Design review of an antibody Fv against a sigma factor-like DNA-binding protein

The target is a sigma factor-like helix-turn-helix DNA-binding protein from Actinomycetes.

Target sequence: EPSISTAPDRVAAVLGALPDNYRRILELRFLQTKSIKESAAELGVSVANAKVLQHRALRLAAQINEKGEP

Starting Fv, numbered sequentially along each chain: VH: QVQLQESGPGLVKPSETLSLTCTVSGGSVSDYFLSWIRQPPGKGLEWIGYILSNVYSNYNPSLKSRVTISVDTAKNQFSLNLNSVTAADTAVYYCARSLNKFLEFFAPSPAMAVWGQGTPVTVSS VL: DIVMTQSPLSLPVTPGEPASMSCRSSQSLLTDEGLNLLDWYLQKPGQSPQLLIYLASKRFSGVSDRFSGSGSGTNFTLKISRVEAEDVGVYYCMQSMNGLITFGPGTKVDIK

Here is the predicted structure of the unmutated complex.
């Protein structure tokens, strides 16, 4: 009997639906575990702007993840 | 319970590609960090790499030029390809799945909660 | 690259007594969120590794409360409050900072 192994891939759906800059800040911060300062430098923005970008990216990711639930 | 099982050839010739598959049962590959780790005879653990949902992967810098990890969600499997092997690649190879899904808490830790039993691979002529 | 060291490399123990081992990293494993990206694994003879402790101090489900992890930044300790024969094996620490993973060289625990 087949298992439930074909469950939808939510990470791909969420990250794929994000604007590029939103996806990039989340990758730097939470997959690469870079500090906000390091992430800002890599993105070429101020630390303040990186914090705003991260906040917005997390909110949109959460909204996309909630809408993807059956 | 979630179980992982490595499969693939136990003997590979030098300069060829080592290909292994990890089959997951009783649970899903989706949204978890999926890792490959190896252990040469009598030595410690060496991380090879991981993949998250075909959208993010990272590899041990010493192996990066030769390694690809991929996921097949339809088959609930993930795979390792290691190119251009030498005797130094002789080891027991393990697959592992992380404790948490990444989206739960945006958890950055790929702590490896479930391991396969390991498959020995010898690189020899 | 983050270098991981463990001491001692060999740890003879007496059943019923406490045991302690350390893990040290060349760079801080503490994230901006206050998480230490340091895990502990036990590999018993002839077996696959098994997770004991994650995020420096959180005990994995099913792991005996005789095991505890502590430390922060670059220095981490695993303690066994009362050693049992089944605790024999090699203990590895593992870091996952910067999206990369490094295992320490291991501490081999044996009965005296």
């Amino acid at each position: 009997e087949p298992s439930i192994s074909t469950a939808p891939d939510r990470v791909a759906a969420v990250l794929g639906a994000l604007p590029d800059n939103y996806r990039r800040i989340l990758e730097l911060r939470f997959l690469q575990t870079k500090s906000i300062k390091e992430s800002a430098a890599e993105l070429g923005v101020s630390v303040a702007n990186a914090k705003v970008l991260q906040h917005r990216a997390l909110r949109l990711a959460a909204q996309i993840n909630e809408k993807g639930e059956p | 319970q979630v179980q992982l099982q490595e499969s693939g050839p136990g003997l590979v010739k030098p300069s060829e590609t080592l290909s292994l598959t990890c089959t997951v049962s009783g649970g899903s590959v989706s949204d978890y960090f999926l890792s490959w780790i190896r252990q040469p005879p009598g030595k410690g653990l060496e991380w090879i790499g991981y993949i998250l949902s075909n959208v993010y992967s990272n590899y041990n810098p010493s192996l990066k030029s030769r390694v690809t990890i991929s996921v097949d969600t339809a088959k609930n499997q993930f795979s390792l390809n290691l190119n251009s092997v030498t005797a130094a690649d002789t080891a027991v190879y393990y697959c592992a799945r992380s404790l948490n899904k990444f989206l739960e808490f945006f958890a950055p830790s790929p702590a490896m909660a479930v391991w396969g039993q390991g498959t020995p691979v010898t690189v020899s002529s | 690259d983050i270098v991981m060291t463990q001491s001692p490399l060999s740890l003879p123990v007496t059943p019923g007594e406490p045991a302690s081992m350390s893990c040290r990293s060349s760079q801080s494993l503490l994230t901006d969120e206050g998480l230490n990206l340091l895990d502990w694994y036990l590999q018993k003879p002839g077996q696959s590794p098994q997770l004991l402790i994650y995020l420096a101090s959180k005990r994995f489900s099913g792991v005996s409360d005789r095991f505890s992890g502590s430390g922060s930044g670059t220095n981490f300790t695993l303690k066994i409050s009362r050693v049992e024969a089944e605790d024999v094996g090699v203990y590895y620490c593992m870091q996952s900072m910067n999206g990369l993973i490094t295992f320490g060289p291991g501490t081999k625990v044996d009965i005296k």

All structures and binding effects described here are computed predictions, not measurements.

Relative to the starting design, heavy Gly27Leu with light Glu33Tyr gives a roughly equivalent predicted binder. Light Tyr33 trades a salt bridge to target Arg29 for a hydrogen bond to its backbone and packing against target Arg29 and Phe30. Light Asp32 takes over the salt bridge, which may explain the even result, while heavy Leu27 only grazes the target. The starting design remains the incumbent.

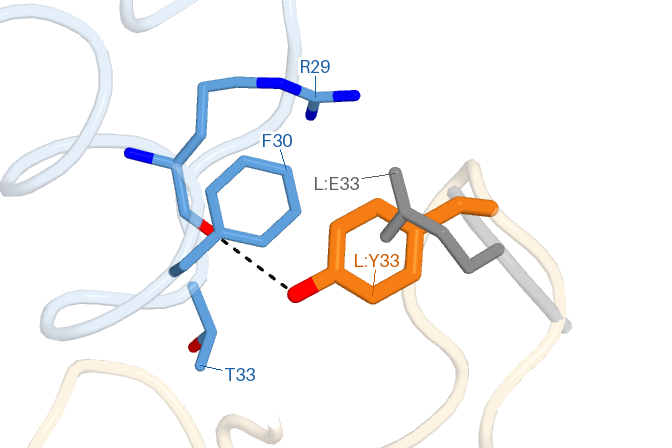
Light Glu33Tyr, with the old side chain in gray, the new one in orange and target Arg29, Phe30 and Thr33 in blue. These views use one predicted model apiece and draw its polar contacts as dashes; the text counts only contacts that most of the models share.

Taken together, heavy Tyr56Arg and light Asp32Thr are predicted to disfavor binding strongly. In the incumbent, heavy Tyr56 rests on target Leu31, and light Asp32 hydrogen-bonds to the backbone of target Ile36. The mutant cannot be placed reliably, so either contact could be the casualty.

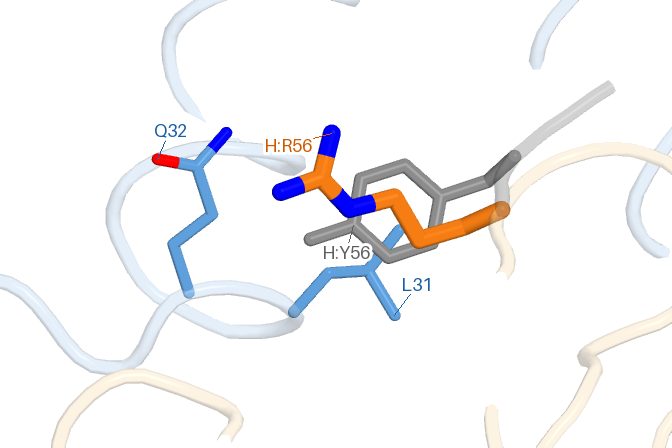
Heavy Tyr56Arg with target Leu31 and Gln32.

The computed binding call for heavy Pro108Thr with light Phe60Ala is a gain. Heavy Pro108 lies against target Thr33, whereas the threonine meets target Phe30, perhaps because removing the proline ring lets CDR-H3 settle differently. Light position 60 has no steady contact in either form, though an indirect contribution is possible. Both mutations carry forward.

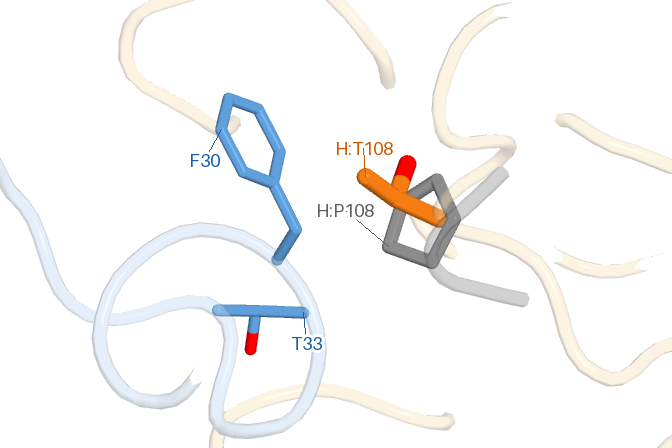
Heavy Pro108Thr with target Phe30 and Thr33.

Heavy Gly26Met with heavy Leu52Phe is worth a look, because it severely impairs predicted binding. No dependable pose emerges. Heavy Leu52 sits against target Val11, where an aromatic ring may not fit, but losing the flexible glycine at the edge of the interface could also matter.

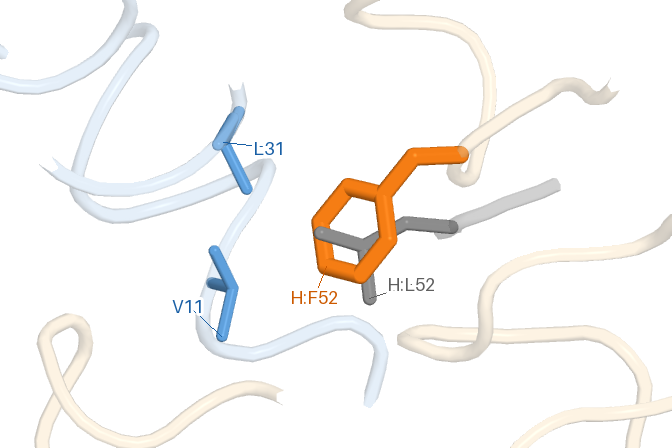
Heavy Leu52Phe with target Val11 and Leu31.

Heavy Thr108Pro with heavy Pro110Arg is predicted to be a wash. Heavy position 110, previously without steady contact, now hydrogen-bonds to the backbone of target Phe30 and Leu31, while the restored heavy Pro108 gives up the packing on target Phe30. A gain and a loss may be cancelling, and the incumbent stays.

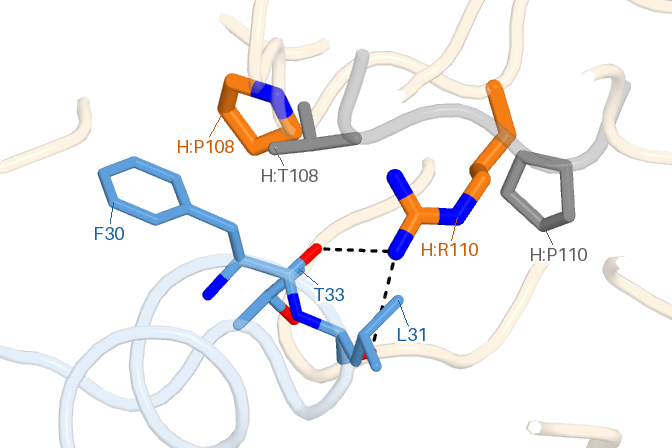
Heavy Pro110Arg and Thr108Pro with target Phe30, Leu31 and Thr33.

Relative to the incumbent, heavy Ser30Trp with heavy Phe106Trp leaves predicted binding about the same. Heavy Trp30 keeps target Asp9 and adds Ser5 and Ala7, while heavy Trp106 keeps target Leu26, Phe30 and Leu58 and adds Ala61. The larger rings appear to fit, but their wider reach brings no clear benefit and neither is kept.

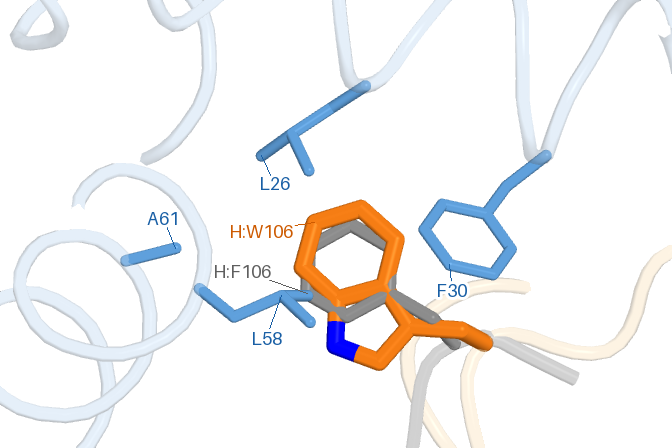
Heavy Phe106Trp with target Leu26, Phe30, Leu58 and Ala61.

As a pair, heavy Ser28Lys and heavy Phe33Arg appear to disfavor modelled binding. Heavy Arg33 exchanges the phenyl ring's packing on target Leu31 for a hydrogen bond to the backbone of target Phe30, plausibly a poor return for putting a charge beside nonpolar side chains. Heavy Lys28 only brushes the target, and heavy Asp31 loses its bond to the backbone of target Arg10.

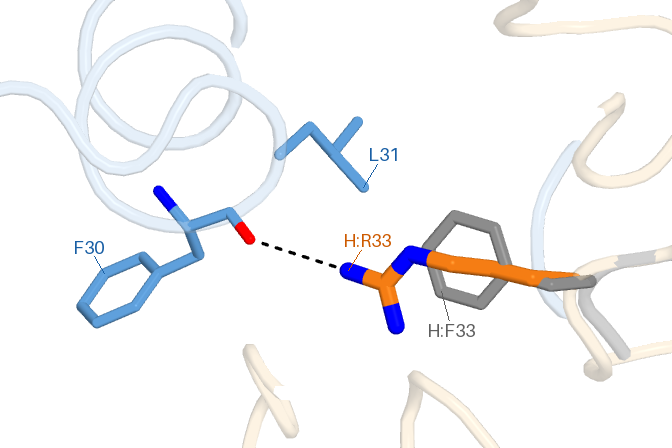
Heavy Phe33Arg with target Phe30 and Leu31.

The prediction for heavy Pro110Arg with light Leu35Lys is a gain in binding. The arginine again donates hydrogen bonds to the backbone of target Phe30 and Leu31, which proline cannot do, this time with heavy Thr108 in place. Heavy Tyr56 gains a bond to the backbone of target Leu31, heavy Val55 reaches target Val11, and heavy Leu103 reaches target Asn65. Heavy Asp31 escapes the like charge of target Asp9, though it loses its bond to target Arg10. Light position 35 has no steady contact before or after, so the arginine is the likelier cause, but it is not tested alone. Both mutations join the incumbent.

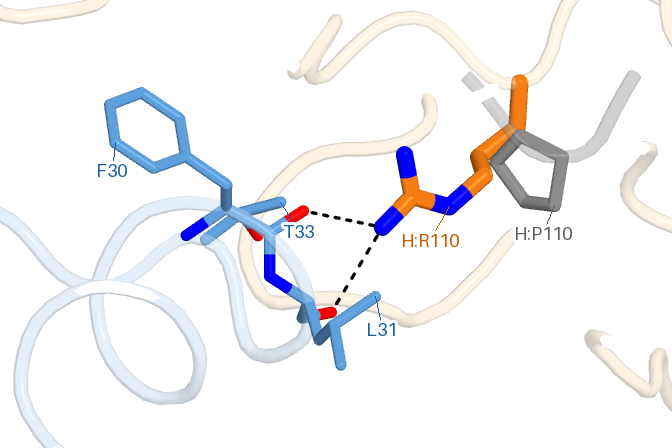
Heavy Pro110Arg with target Phe30, Leu31 and Thr33.

Heavy Asp31Ile with light Asn98Gln deserves attention, because it sharply weakens predicted binding. Heavy Ile31 keeps target Val11 and adds packing on target Arg10. Light Gln98 keeps its backbone's bond to target Thr33 and adds a hydrogen bond to target Glu38. These added contacts do not explain the loss.

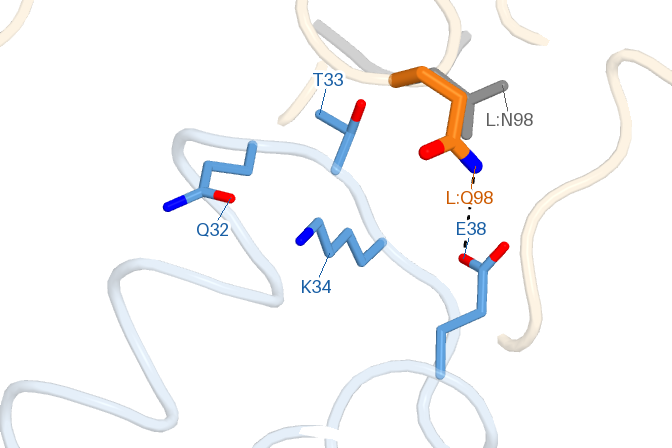
Light Asn98Gln with target Gln32, Thr33, Lys34 and Glu38.

Heavy Asp31Leu with light Ser96Lys is expected to be a major setback. The original residues touch target Val11 and skim target Thr33, respectively, and the mutant has no trustworthy pose. A second loss with a hydrophobic residue at heavy position 31 suggests a preference for aspartate, although the long, charged lysine could equally be responsible.

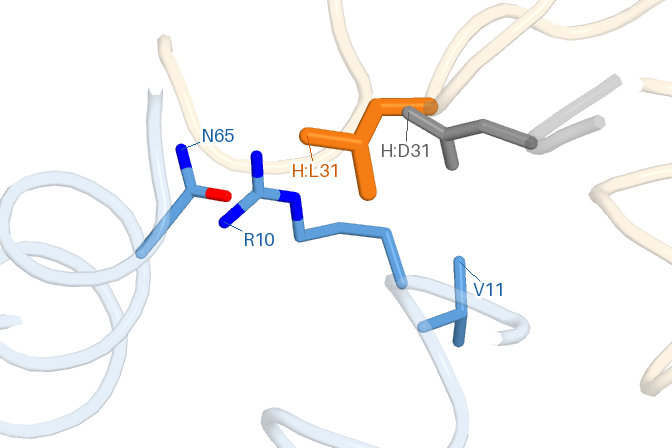
Heavy Asp31Leu with target Arg10, Val11 and Asn65.

Compared with the incumbent, heavy Leu52Arg with heavy Tyr56Phe makes a far poorer predicted binder. With no reliable complex to inspect, the old contacts are the only guide. Arginine would bring a charge to target Val11, and phenylalanine lacks the hydroxyl that presumably bonds to the backbone of target Leu31.

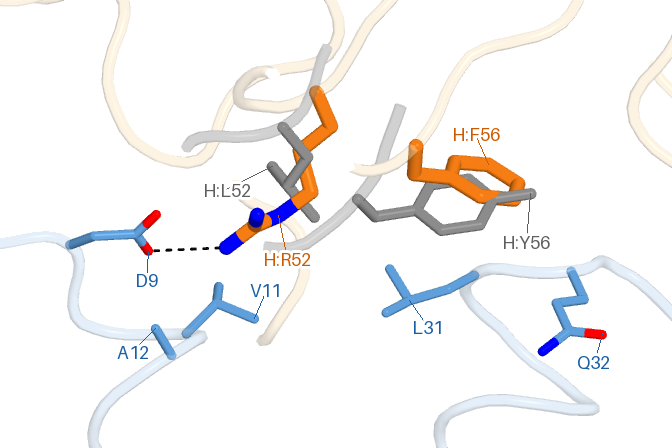
Heavy Tyr56Phe and Leu52Arg with target Asp9, Val11, Ala12, Leu31 and Gln32.

In combination, heavy Asn54Asp and heavy Arg110Tyr strongly disfavor modelled binding. Heavy Tyr110 keeps the bond to the backbone of target Leu31 but not Phe30, and packing on target Val11, Ala61 and Asn65 thins. Heavy Asp54 loses the asparagine's faint contact with target Asp9, possibly through charge repulsion.

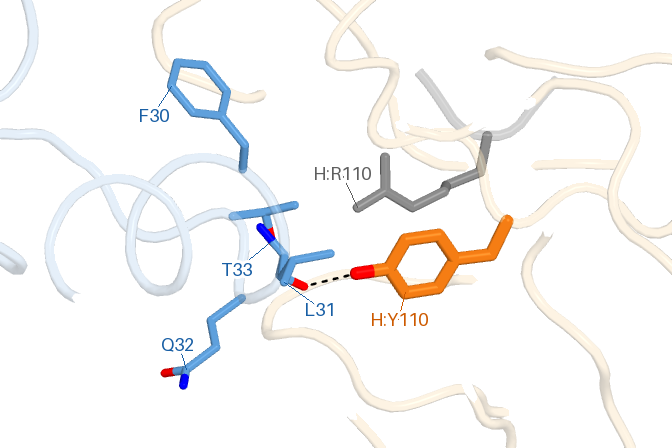
Heavy Arg110Tyr with target Phe30, Leu31, Gln32 and Thr33.

The computed call for heavy Leu52Val with light Asp32Gln is a large loss. The local contacts explain little, since heavy Val52 still meets target Val11 and light Gln32 still bonds to the backbone of target Ile36. Elsewhere, heavy Val55, Tyr56 and Leu103 lose packing on target Val11, Gln32 and Asn65, respectively, which suggests a shift in how the Fv sits.

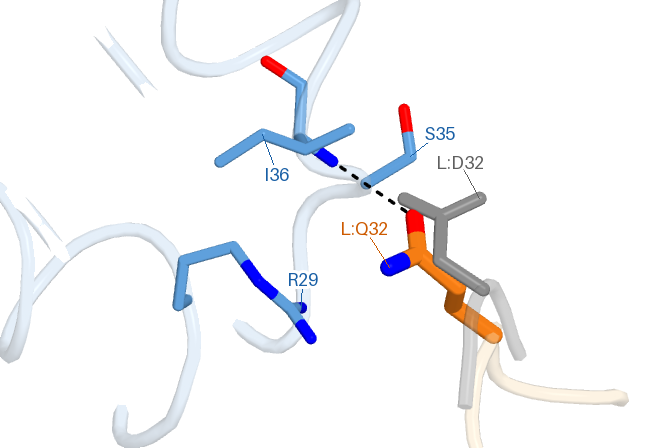
Light Asp32Gln with target Arg29, Ser35 and Ile36.

Heavy Leu103Met with heavy Arg110Asp merits a look, because it greatly reduces predicted binding. Heavy Met103 holds target Val11 and Val14 but lets go of Arg10 and Asn65. Heavy Asp110, short and unable to donate side-chain hydrogen bonds, loses the arginine's hold on the target backbone, and heavy Tyr56 loses its bond there too.

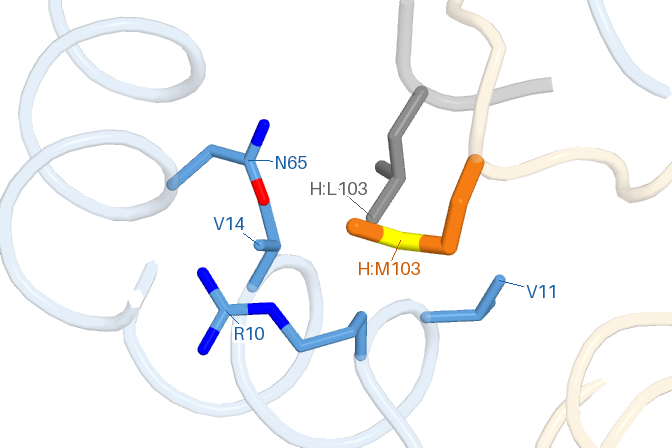
Heavy Leu103Met with target Arg10, Val11, Val14 and Asn65.

Heavy Asp31Glu with heavy Arg110Tyr is predicted to be a serious setback. Heavy Glu31 gains packing on target Arg10 and a bond to its backbone. However, heavy Tyr110 again misses the backbone of target Phe30, and heavy Tyr56 loses its bond to target Leu31. Each mutant that replaces heavy Arg110 fares badly, which points to that residue without isolating it.

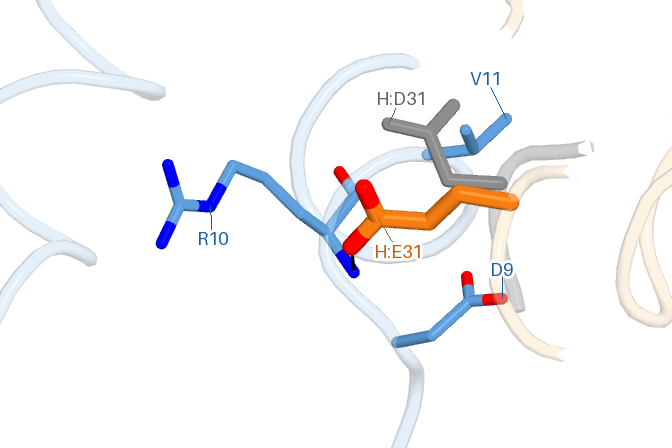
Heavy Asp31Glu with target Asp9, Arg10 and Val11.

Relative to the incumbent, heavy Phe105Asn with heavy Ala107Ser makes a better predicted binder. Heavy position 105 has no steady contact before or after, and heavy position 107 only grazes target Phe30, so direct contacts do not account for the gain. The more polar pair may favor a useful CDR-H3 shape, and heavy Ser53 now leans on target Val11. Both mutations are kept.

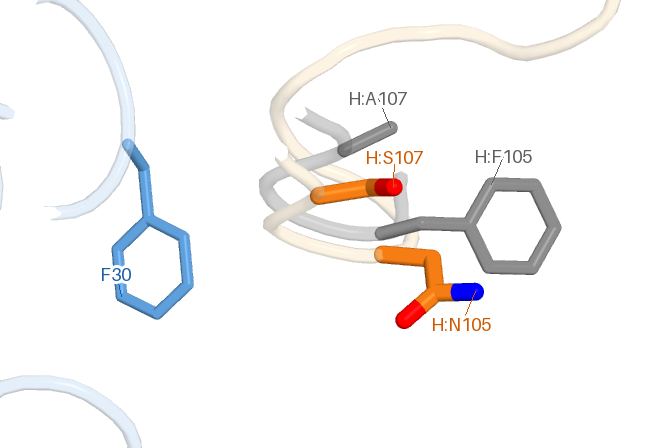
Heavy Ala107Ser and Phe105Asn with target Phe30.

Taken together, heavy Ser57Thr and light Met97Leu appear neutral for predicted binding. Both are conservative changes at positions that make no lasting contact with the target in either form. The incumbent stands.

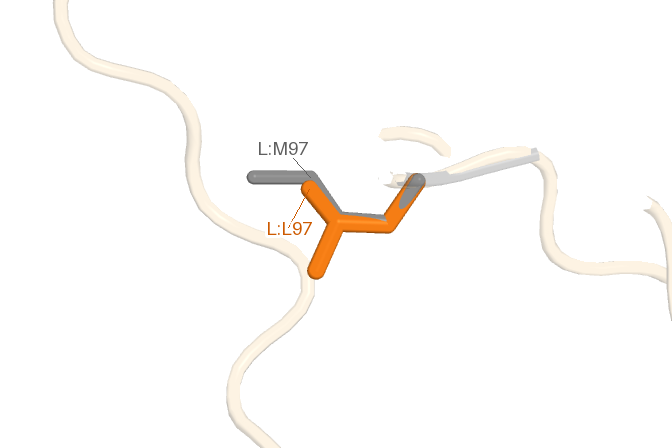
Light Met97Leu, with no target residue close enough to draw.

The computed binding call for heavy Leu52Arg with heavy Leu103Ser is a steep loss. Both leucines cover target Val11, and heavy Leu103 also reaches target Arg10, Val14 and Asn65. The mutant yields no credible pose, probably because charged and small polar side chains cannot replace that nonpolar packing.

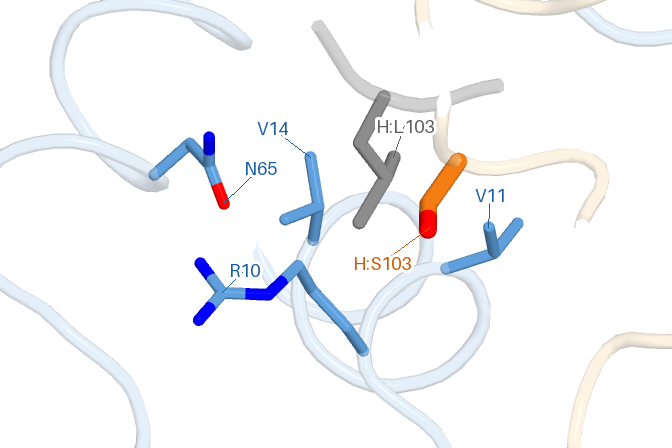
Heavy Leu103Ser with target Arg10, Val11, Val14 and Asn65.

The best design overall carries heavy Phe105Asn, Ala107Ser, Pro108Thr and Pro110Arg, together with light Leu35Lys and Phe60Ala. It is predicted to bind far better than the starting design, and its interface is modelled with confidence.

Final Fv: VH: QVQLQESGPGLVKPSETLSLTCTVSGGSVSDYFLSWIRQPPGKGLEWIGYILSNVYSNYNPSLKSRVTISVDTAKNQFSLNLNSVTAADTAVYYCARSLNKFLENFSTSRAMAVWGQGTPVTVSS VL: DIVMTQSPLSLPVTPGEPASMSCRSSQSLLTDEGKNLLDWYLQKPGQSPQLLIYLASKRASGVSDRFSGSGSGTNFTLKISRVEAEDVGVYYCMQSMNGLITFGPGTKVDIK

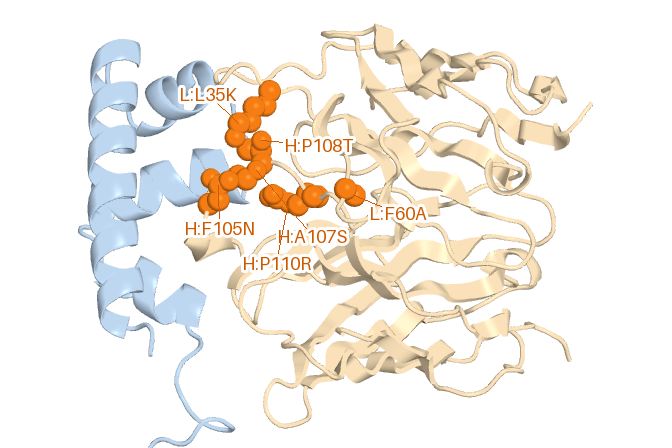
The final complex, with the target in pale blue, the binder in pale orange and side chains that differ from the start as orange spheres.

The predictions favor nonpolar cover for the target's helices. Aliphatic heavy Leu52, Val55 and Leu103 gather around target Val11. Aromatic heavy Phe102 covers target Phe30 and Leu31, and heavy Phe106 lies on target Leu26, Phe30, Leu58 and Ala61, where tryptophan also seems tolerated.

They also favor hydrogen bonds to the backbone of target Phe30 and Leu31, supplied by the long side chain of heavy Arg110 and by heavy Tyr56, with the small heavy Thr108 packed alongside. Light Asp32 holds the backbone of target Ile36, the acidic light Glu33 pairs with target Arg29, and the backbone of light Asn98 and Gly99 bonds to target Thr33.

The predictions argue against putting charge at heavy positions 33 or 52, resizing heavy Leu52, or replacing heavy Asp31, Tyr56, Leu103, Arg110 or light Asp32. Each of these cautions rests on paired mutations, so blame for any single residue is inferred. Extra contacts alone are a poor guide to predicted binding on this target.